Engineer: An arginine on a loop stands out at this site on our target, a MarR family transcriptional regulator. The binder is a helical miniprotein of 78 residues.

The target sequence is MAQVKIKRVYEDASDEDGFRVLVDRLWPRGMSKERLHPDLWAKGLAPSNEARKEFAHKAENFQSFRARYLMELDQSDEASSLAAELLSHDVVTLLYAAKDPQVNHAVILRDWLLSQARAS

The starting binder is MLTKEEKIKILKKEIKRLMKILLKYREKLSPEKKKEFDKFFDSFLYGLRSAPMTEDEQIEYGELAIDFLKEYKKELEN

Predicted structure:
């Protein structure tokens, strides 16, 4: 059963990260390919521009953002295909740039991926 | 009503305009701040050029890129 972790892009890479997946739509500010070295840049798992703008990184918007983002993921054939690929690995680490470790889309995406593994 | 191709052209033109403005600011920066600018600029260019994109993806990425460049410009102005 796949273990799904999240890690901020600016933290050091570790052999324990397993399959490293960038889940932001933009490449992280100031990061070289060599330093980040993601195994996959899964832009199709990132929230839409509309969802991101509604969220505006404000905690009071997080529940509505979560609902919107989960609906986007559930309706996306690309997200379903990416989920199947990620869950084929023993360990997956979702890489994200946002500063708040609790109020970000990667937390939501991890929960969604785990729900996809149980539904299979 | 603009076609997707016309929207992409407009977005690319605006990105080029903002990059030119930022490169002018770079000339005034201390050597230390120029190194920070170059890390930003290199990573931005890598992201812009690294993935094949459908027209819809190019529009979505282009809008994000413009916002990203505008935010960095404000940082340089402060």
């Amino acid at each position: 059963m796949a273990q799904v972790k999240i890690k901020r892009v600016y933290e050091d890479a570790s052999d324990e990260d397993g399959f490293r997946v960038l889940v932001d739509r933009l490449w992280p500010r100031g990061m070289s390919k060599e330093r980040l070295h993601p195994d996959l840049w899964a832009k199709g798992l990132a929230p839409s521009n509309e969802a991101r703008k509604e969220f505006a990184h404000k905690a009071e918007n997080f529940q509505s953002f979560r609902a919107r983002y989960l609906m986007e993921l559930d309706q996306s054939d690309e997200a379903s295909s990416l989920a199947a690929e990620l869950l084929s690995h023993d360990v997956v680490t979702l890489l994200y740039a946002a500063k708040d470790p609790q109020v970000n889309h990667a937390v939501i995406l991890r929960d969604w991926l785990l729900s996809q593994a149980r539904a299979s | 009503m603009l076609t997707k191709e016309e929207k992409i052209k407009i977005l690319k033109k605006e990105i080029k305009r903002l990059m030119k403005i930022l490169l002018k600011y770079r000339e005034k920066l201390s050597p230390e701040k120029k190194k920070e600018f170059d890390k930003f600029f290199d990573s931005f260019l890598y992201g812009l050029r690294s993935a094949p994109m459908t027209e819809d993806e190019q529009i979505e990425y282009g809008e994000l890129a413009i916002d990203f460049l505008k935010e960095y410009k404000k940082e340089l102005e402060n």

What surrounds that arginine?

Analyst: It is the target's R29, which meets binder F40 on helix 2 and F68, Y72 and E75 on helix 3. It belongs to a target loop that includes R25, L26, W27 and G30. Every structure and binding effect here is a computational prediction, not a measurement. Each round is compared with the reference, the best design so far, and all changes are in the binder.

Engineer: What does Y46F do on helix 2?

Analyst: It is predicted to be neutral, so Y46 stays. Either ring lies against the target's W27 and K33, which suggests that the hydroxyl adds little.

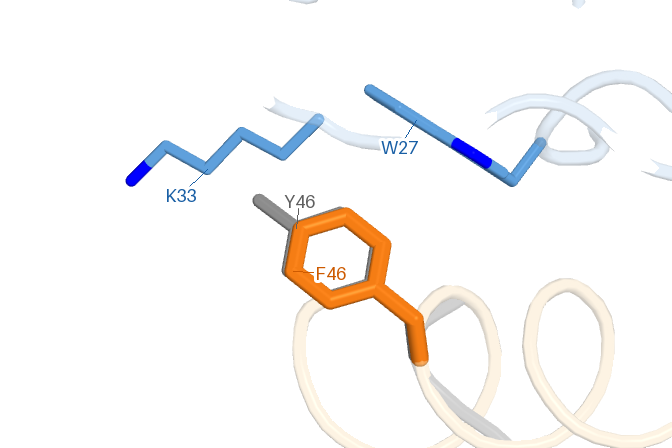
Y46F beside target W27 and K33, with the old side chain gray, the new one orange and target residues blue. Here and below, any dashes link polar atoms that lie close in one sampled model; the description keeps to bonds found in a majority of the models.

Engineer: And F40S/S43W, on the same helix?

Analyst: The pair is predicted to be strongly deleterious and is dropped. In the reference, F40 rests on target R29 and S43 hydrogen-bonds to the backbone of target G30. The variant cannot be placed reliably. Losing a ring or crowding the loop with tryptophan could each be responsible.

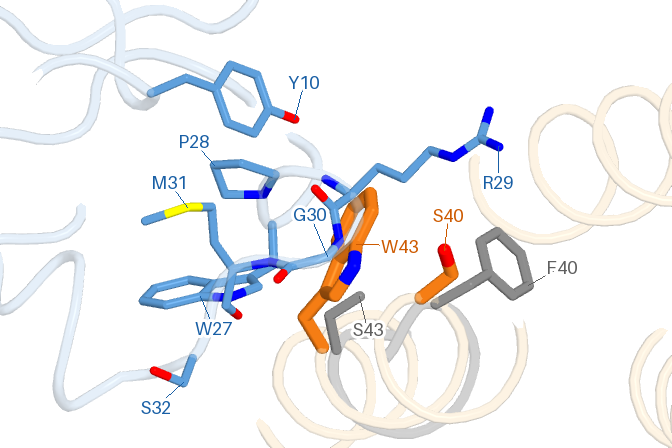
F40S/S43W laid onto the reference pose, with target Y10 and W27 through S32.

Engineer: How about A65I/F68L on helix 3?

Analyst: It underperforms in silico and is not kept. I65 leans on target L26, which alanine only grazes, and L68 retains the contacts with target L26 and R29. Binder Y72 loses R29, however, so the new side chains may disturb the fit around the arginine.

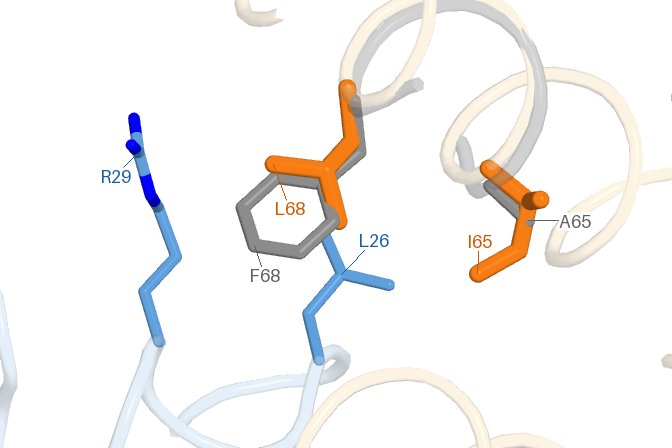
A65I/F68L with target L26 and R29.

Engineer: What comes of S43K/E60L/D67T/E75H?

Analyst: This set is predicted to destabilize the complex greatly, and the reference stands. It removes the acids at 60 and 75 that pair with target R25 and R29, and one at 67 near target R52 and K53, while putting lysine beside target G30. No dependable arrangement emerges, plausibly because a more positive binder suits this basic surface poorly.

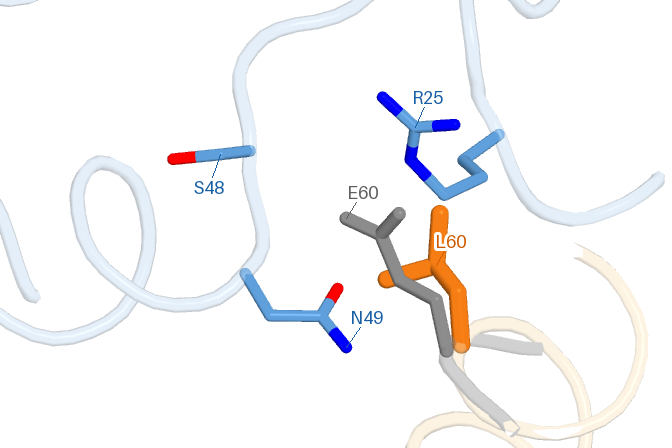
E60L overlaid on the reference pose near target R25, S48 and N49.

Engineer: What about F68D/L76I?

Analyst: It is predicted to be beneficial and becomes the reference. Like the phenylalanine, D68 touches target L26, but it turns the contact with R29 into a salt bridge. Binder Y61 gains a hydrogen bond to the target's W27 backbone and a contact with W41, while binder L64 leaves L26. Position 76 has no lasting target contact, so D68 is the likelier cause, though it is not isolated.

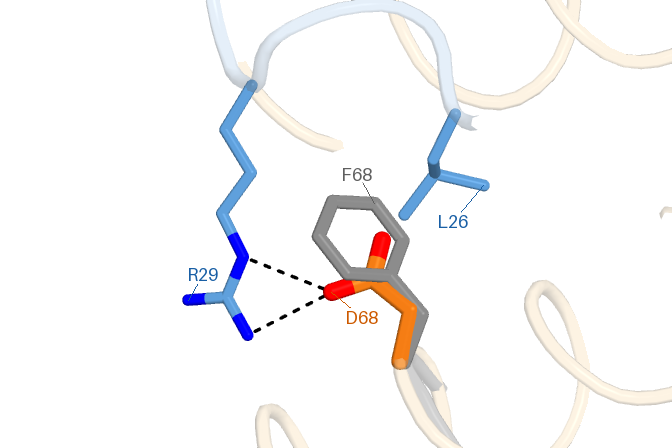
F68D with target L26 and R29.

Engineer: From there, what does F40E/S43D/L64F/E71D give?

Analyst: It underperforms badly in silico and is discarded. Acids replace the ring on target R29 and the serine on target G30, position 64 grows beside target R25 and N49, and the acid skimming R29 shortens. With no trustworthy structure, the cause is open, but extra negative charge evidently guarantees nothing.

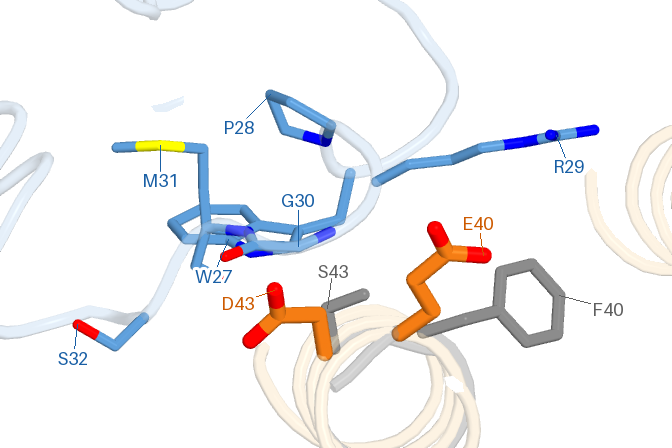
F40E/S43D laid onto the reference pose, with target W27 through S32.

Engineer: How does Y61V/A65L fare on helix 3?

Analyst: It is predicted to be highly deleterious, so neither change stays. V61 touches target R25 but gives up the tyrosine's contacts with target L26 and W41 and its bond to the W27 backbone. Binder L65 and L64 now lie against L26, apparently without compensating, and binder Y72 loses R29.

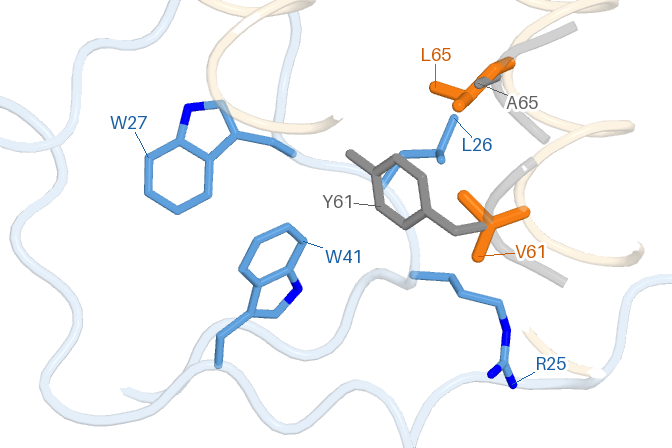
Y61V/A65L with target R25, L26, W27 and W41.

Engineer: And K28E, on helix 1?

Analyst: The charge reversal is predicted to be neutral, and K28 remains. Neither side chain holds a target contact, and the return of binder L64 to target L26 brings no evident benefit.

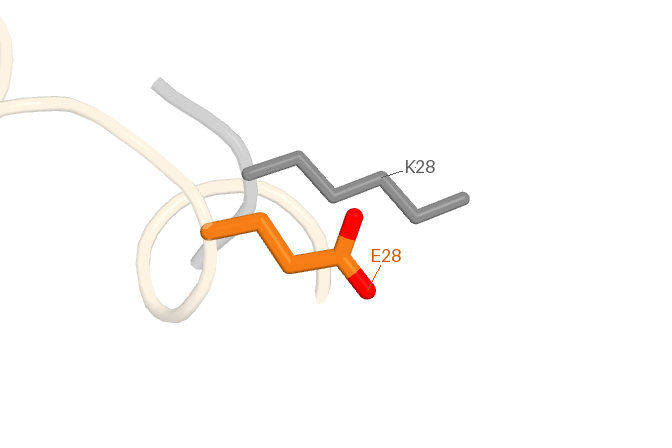
K28E, with no target residue near enough to draw.

Engineer: What happens with F40Y/Y46F/L64F/Y72I?

Analyst: It is predicted to destabilize the complex severely and is set aside. Positions 40, 46 and 72 keep their partners, F64 adds target L26 and R52, and binder D67 pairs with R52. Yet hydrogen bonds disappear between binder Y61 and target W27, and between the binder's E60 backbone and target N49. The larger ring at 64 may displace helix 3, though the changes are not separated.

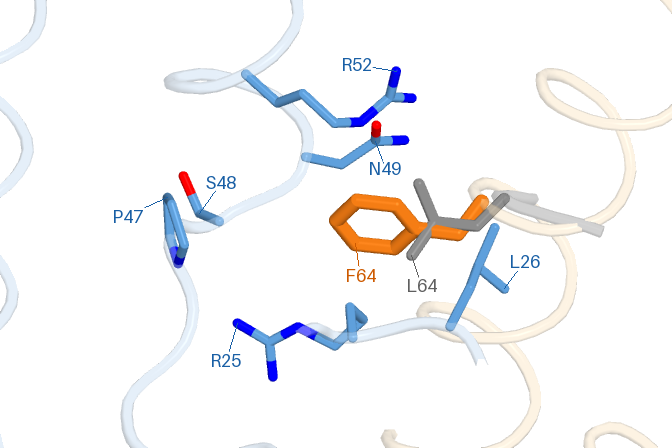
L64F among target R25, L26, P47, S48, N49 and R52.

Engineer: What does Y61M do alone?

Analyst: It underperforms by a wide margin in silico, so Y61 stays. Methionine only brushes target R25, L26 and K43, losing the W41 contact and the W27 hydrogen bond, and binder Y72 again leaves R29. This spot seems to need tyrosine's combination of a flat ring and a hydrogen-bonding tip.

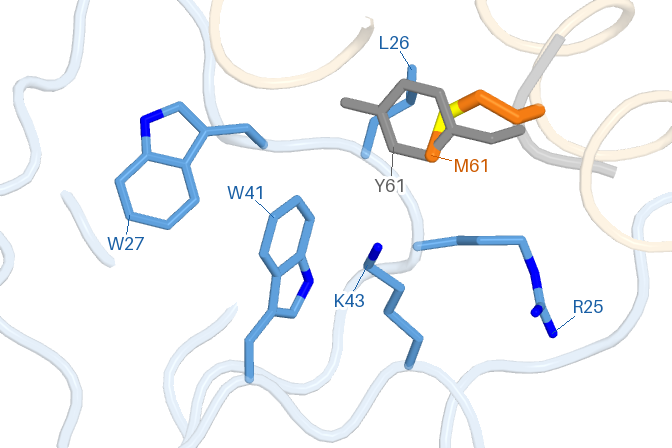
Y61M with target R25, L26, W27, W41 and K43.

Engineer: And F40Y alone?

Analyst: It is predicted to stabilize the complex and is carried forward. Both rings sit on target R29, so the contacts do not explain the gain. The same change appears in the rejected set containing L64F, showing how a group can conceal a useful member.

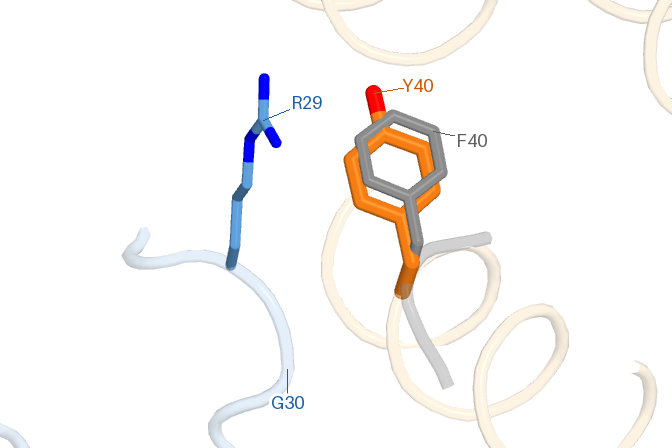
F40Y beside target R29 and G30.

Engineer: What about D67E on helix 3?

Analyst: It is predicted to be neutral and is not adopted. The longer acid forms a salt bridge with target R52, where aspartate has no stable partner. The costs of shedding water and ordering flexible side chains may cancel the attraction.

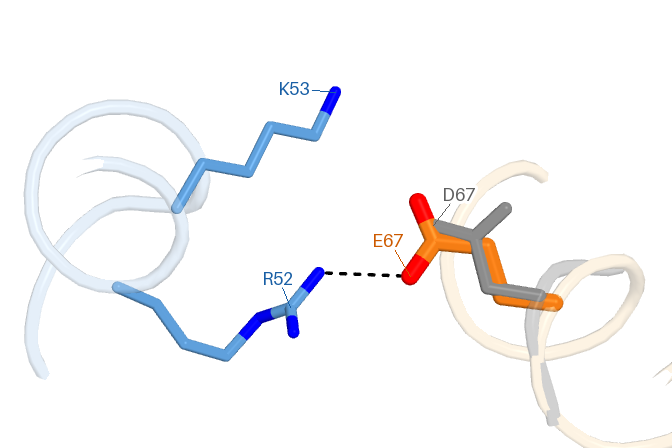
D67E with target R52 and K53.

Engineer: How does I21E/K73L compare?

Analyst: It performs about level with the reference in silico, and neither change is kept. These positions, on helices 1 and 3, make no sustained contact with the target before or after.

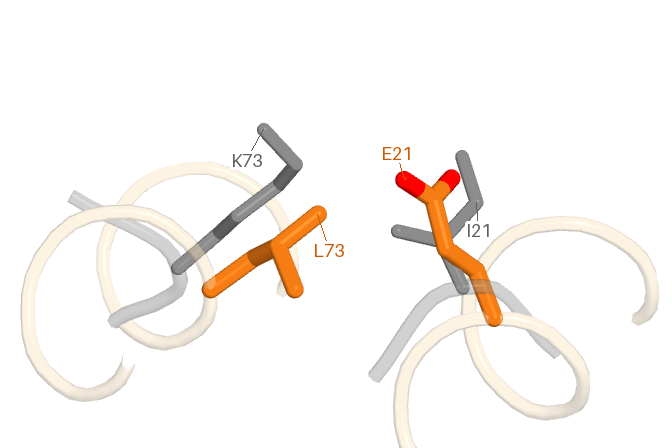
I21E/K73L, with no target residue within drawing range.

Engineer: What follows from S50E/A51G on helix 2?

Analyst: The pair outperforms the reference in silico and replaces it. G51 makes a backbone hydrogen bond to target K43, where alanine has no regular contact. E50 keeps little of the serine's contact with target W41, and binder E60 stops nestling against target N49. Glycine's flexibility may let the backbone reach the lysine, but the changes cannot be credited separately.

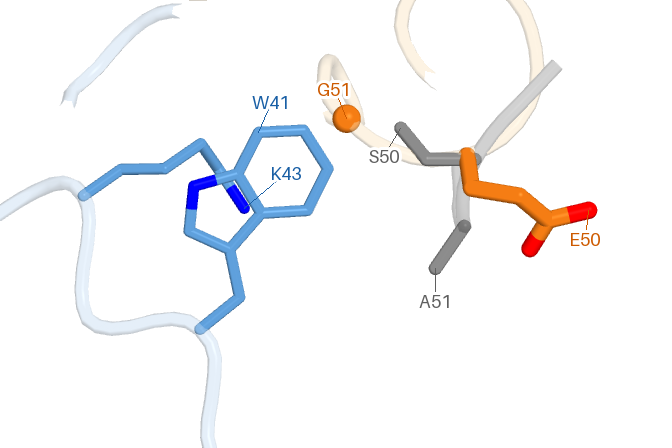
S50E/A51G near target W41 and K43, with the old binder laid onto the new pose.

Engineer: And M19V/D67E?

Analyst: The prediction is neutral, leaving the reference as it is. Position 19, on helix 1, does not engage the target. D67 by now pairs with target K53, and E67 reaches R52 as well, again without a clear advantage.

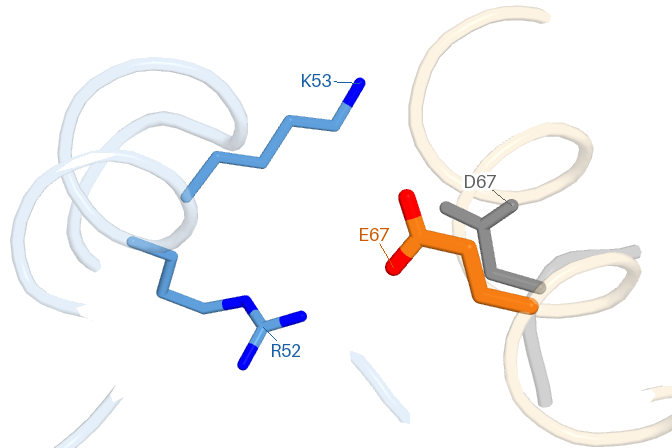
D67E beside target R52 and K53.

Engineer: What does K39T/Y46E do on helix 2?

Analyst: It is predicted to be strongly deleterious and is dropped. T39 sits more closely on target G30, and E46 still touches target W27 and K33. Binder E50 settles on target W41, but binder G51 loses its bond to target K43. Since phenylalanine is tolerated at 46, losing the ring beside W27 is a plausible cause.

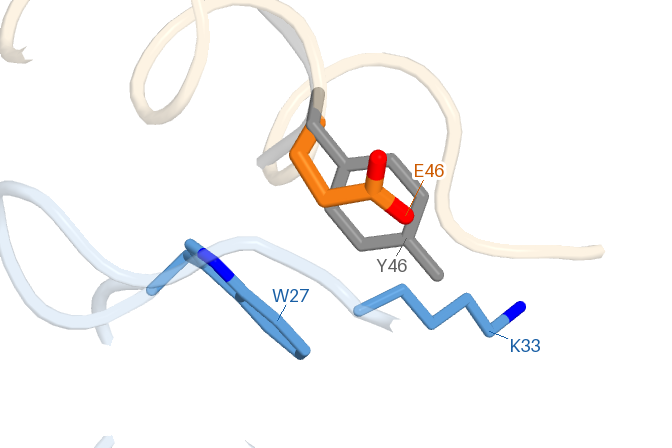
Y46E with target W27 and K33.

Engineer: How about E57Q/E60L/L64W/Y72E, all on helix 3?

Analyst: It falls far below the reference in silico and is not kept. Q57 removes a like charge near target E78, but the set also takes an acid from target R25, adds bulk beside target L26 and N49, and strips a ring from R29. Its position on the target is too uncertain to apportion blame.

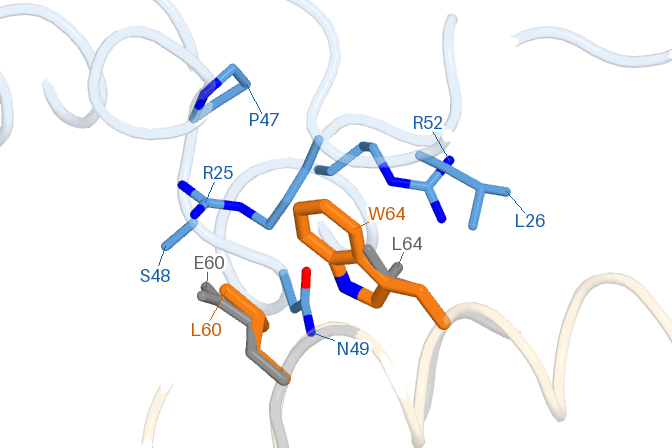
E60L/L64W laid onto the reference pose, with target R25, L26, P47, S48, N49 and R52.

Engineer: What is the outcome for D68Y/E75W?

Analyst: A large destabilization of the complex is predicted, so both acids stay. Each forms a salt bridge with target R29 in the reference, and the variant has no reliable placement. Bulky neutral rings probably forfeit that attraction and may crowd the loop.

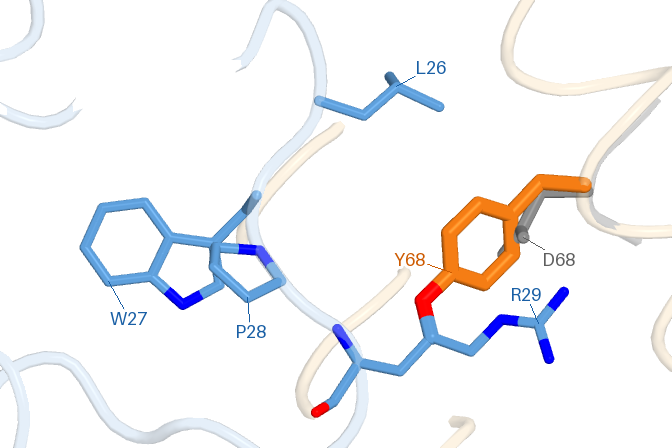
D68Y with target L26, W27, P28 and R29.

Engineer: And L23Y/E60D/D67E/N78Q?

Analyst: This set is predicted to be beneficial and becomes the reference. D60 keeps the backbone hydrogen bond to target N49 but loses contact with R25, so that salt bridge appears dispensable. E67 adds target R52 to its pairing with K53, and binder K39 settles on target G30. Positions 23, on helix 1, and 78, at the chain's end, have no persistent target contact. D67E is neutral in earlier rounds, and the contacts leave the gain unexplained.

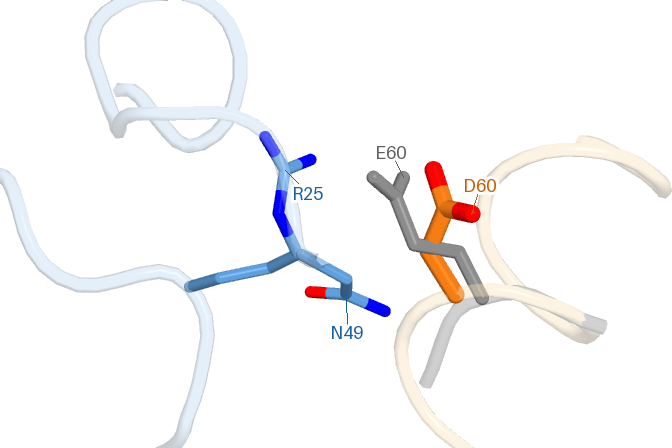
E60D with target R25 and N49.

Engineer: Which design is best overall?

Analyst: That one, which far outperforms the start in silico. It carries L23Y/F40Y/S50E/A51G/E60D/D67E/F68D/L76I/N78Q, and its interface is predicted with confidence.

Its sequence is MLTKEEKIKILKKEIKRLMKILYKYREKLSPEKKKEFDKYFDSFLYGLREGPMTEDEQIDYGELAIEDLKEYKKEIEQ

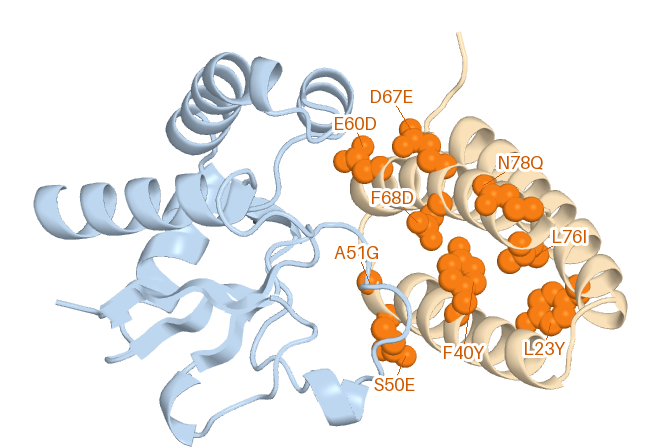
The final complex, with the target pale blue, the binder pale orange and side chains that differ from the start as orange spheres.

Engineer: So what does this target want from a binder?

Analyst: The predictions favor surrounding target R29 with acids and rings: binder D68, E71 and E75 supply salt bridges, while Y40 and Y72 lie against it. Single changes give the clearest support to tyrosine at 40 and at 61, where it meets target L26 and W41 and bonds to the W27 backbone. Combined changes point, less firmly, to an aromatic at binder 46 against target W27, a small serine at 43 against target G30, glycine at 51 near target K43, and leucine at 64 with an acid at 60 near target N49. Either acid serves at binder 67.

They disfavor replacing Y61 with an aliphatic side chain, along with sets that enlarge binder 43 or 64, put acids in place of the interface rings, or remove the acids facing target R29.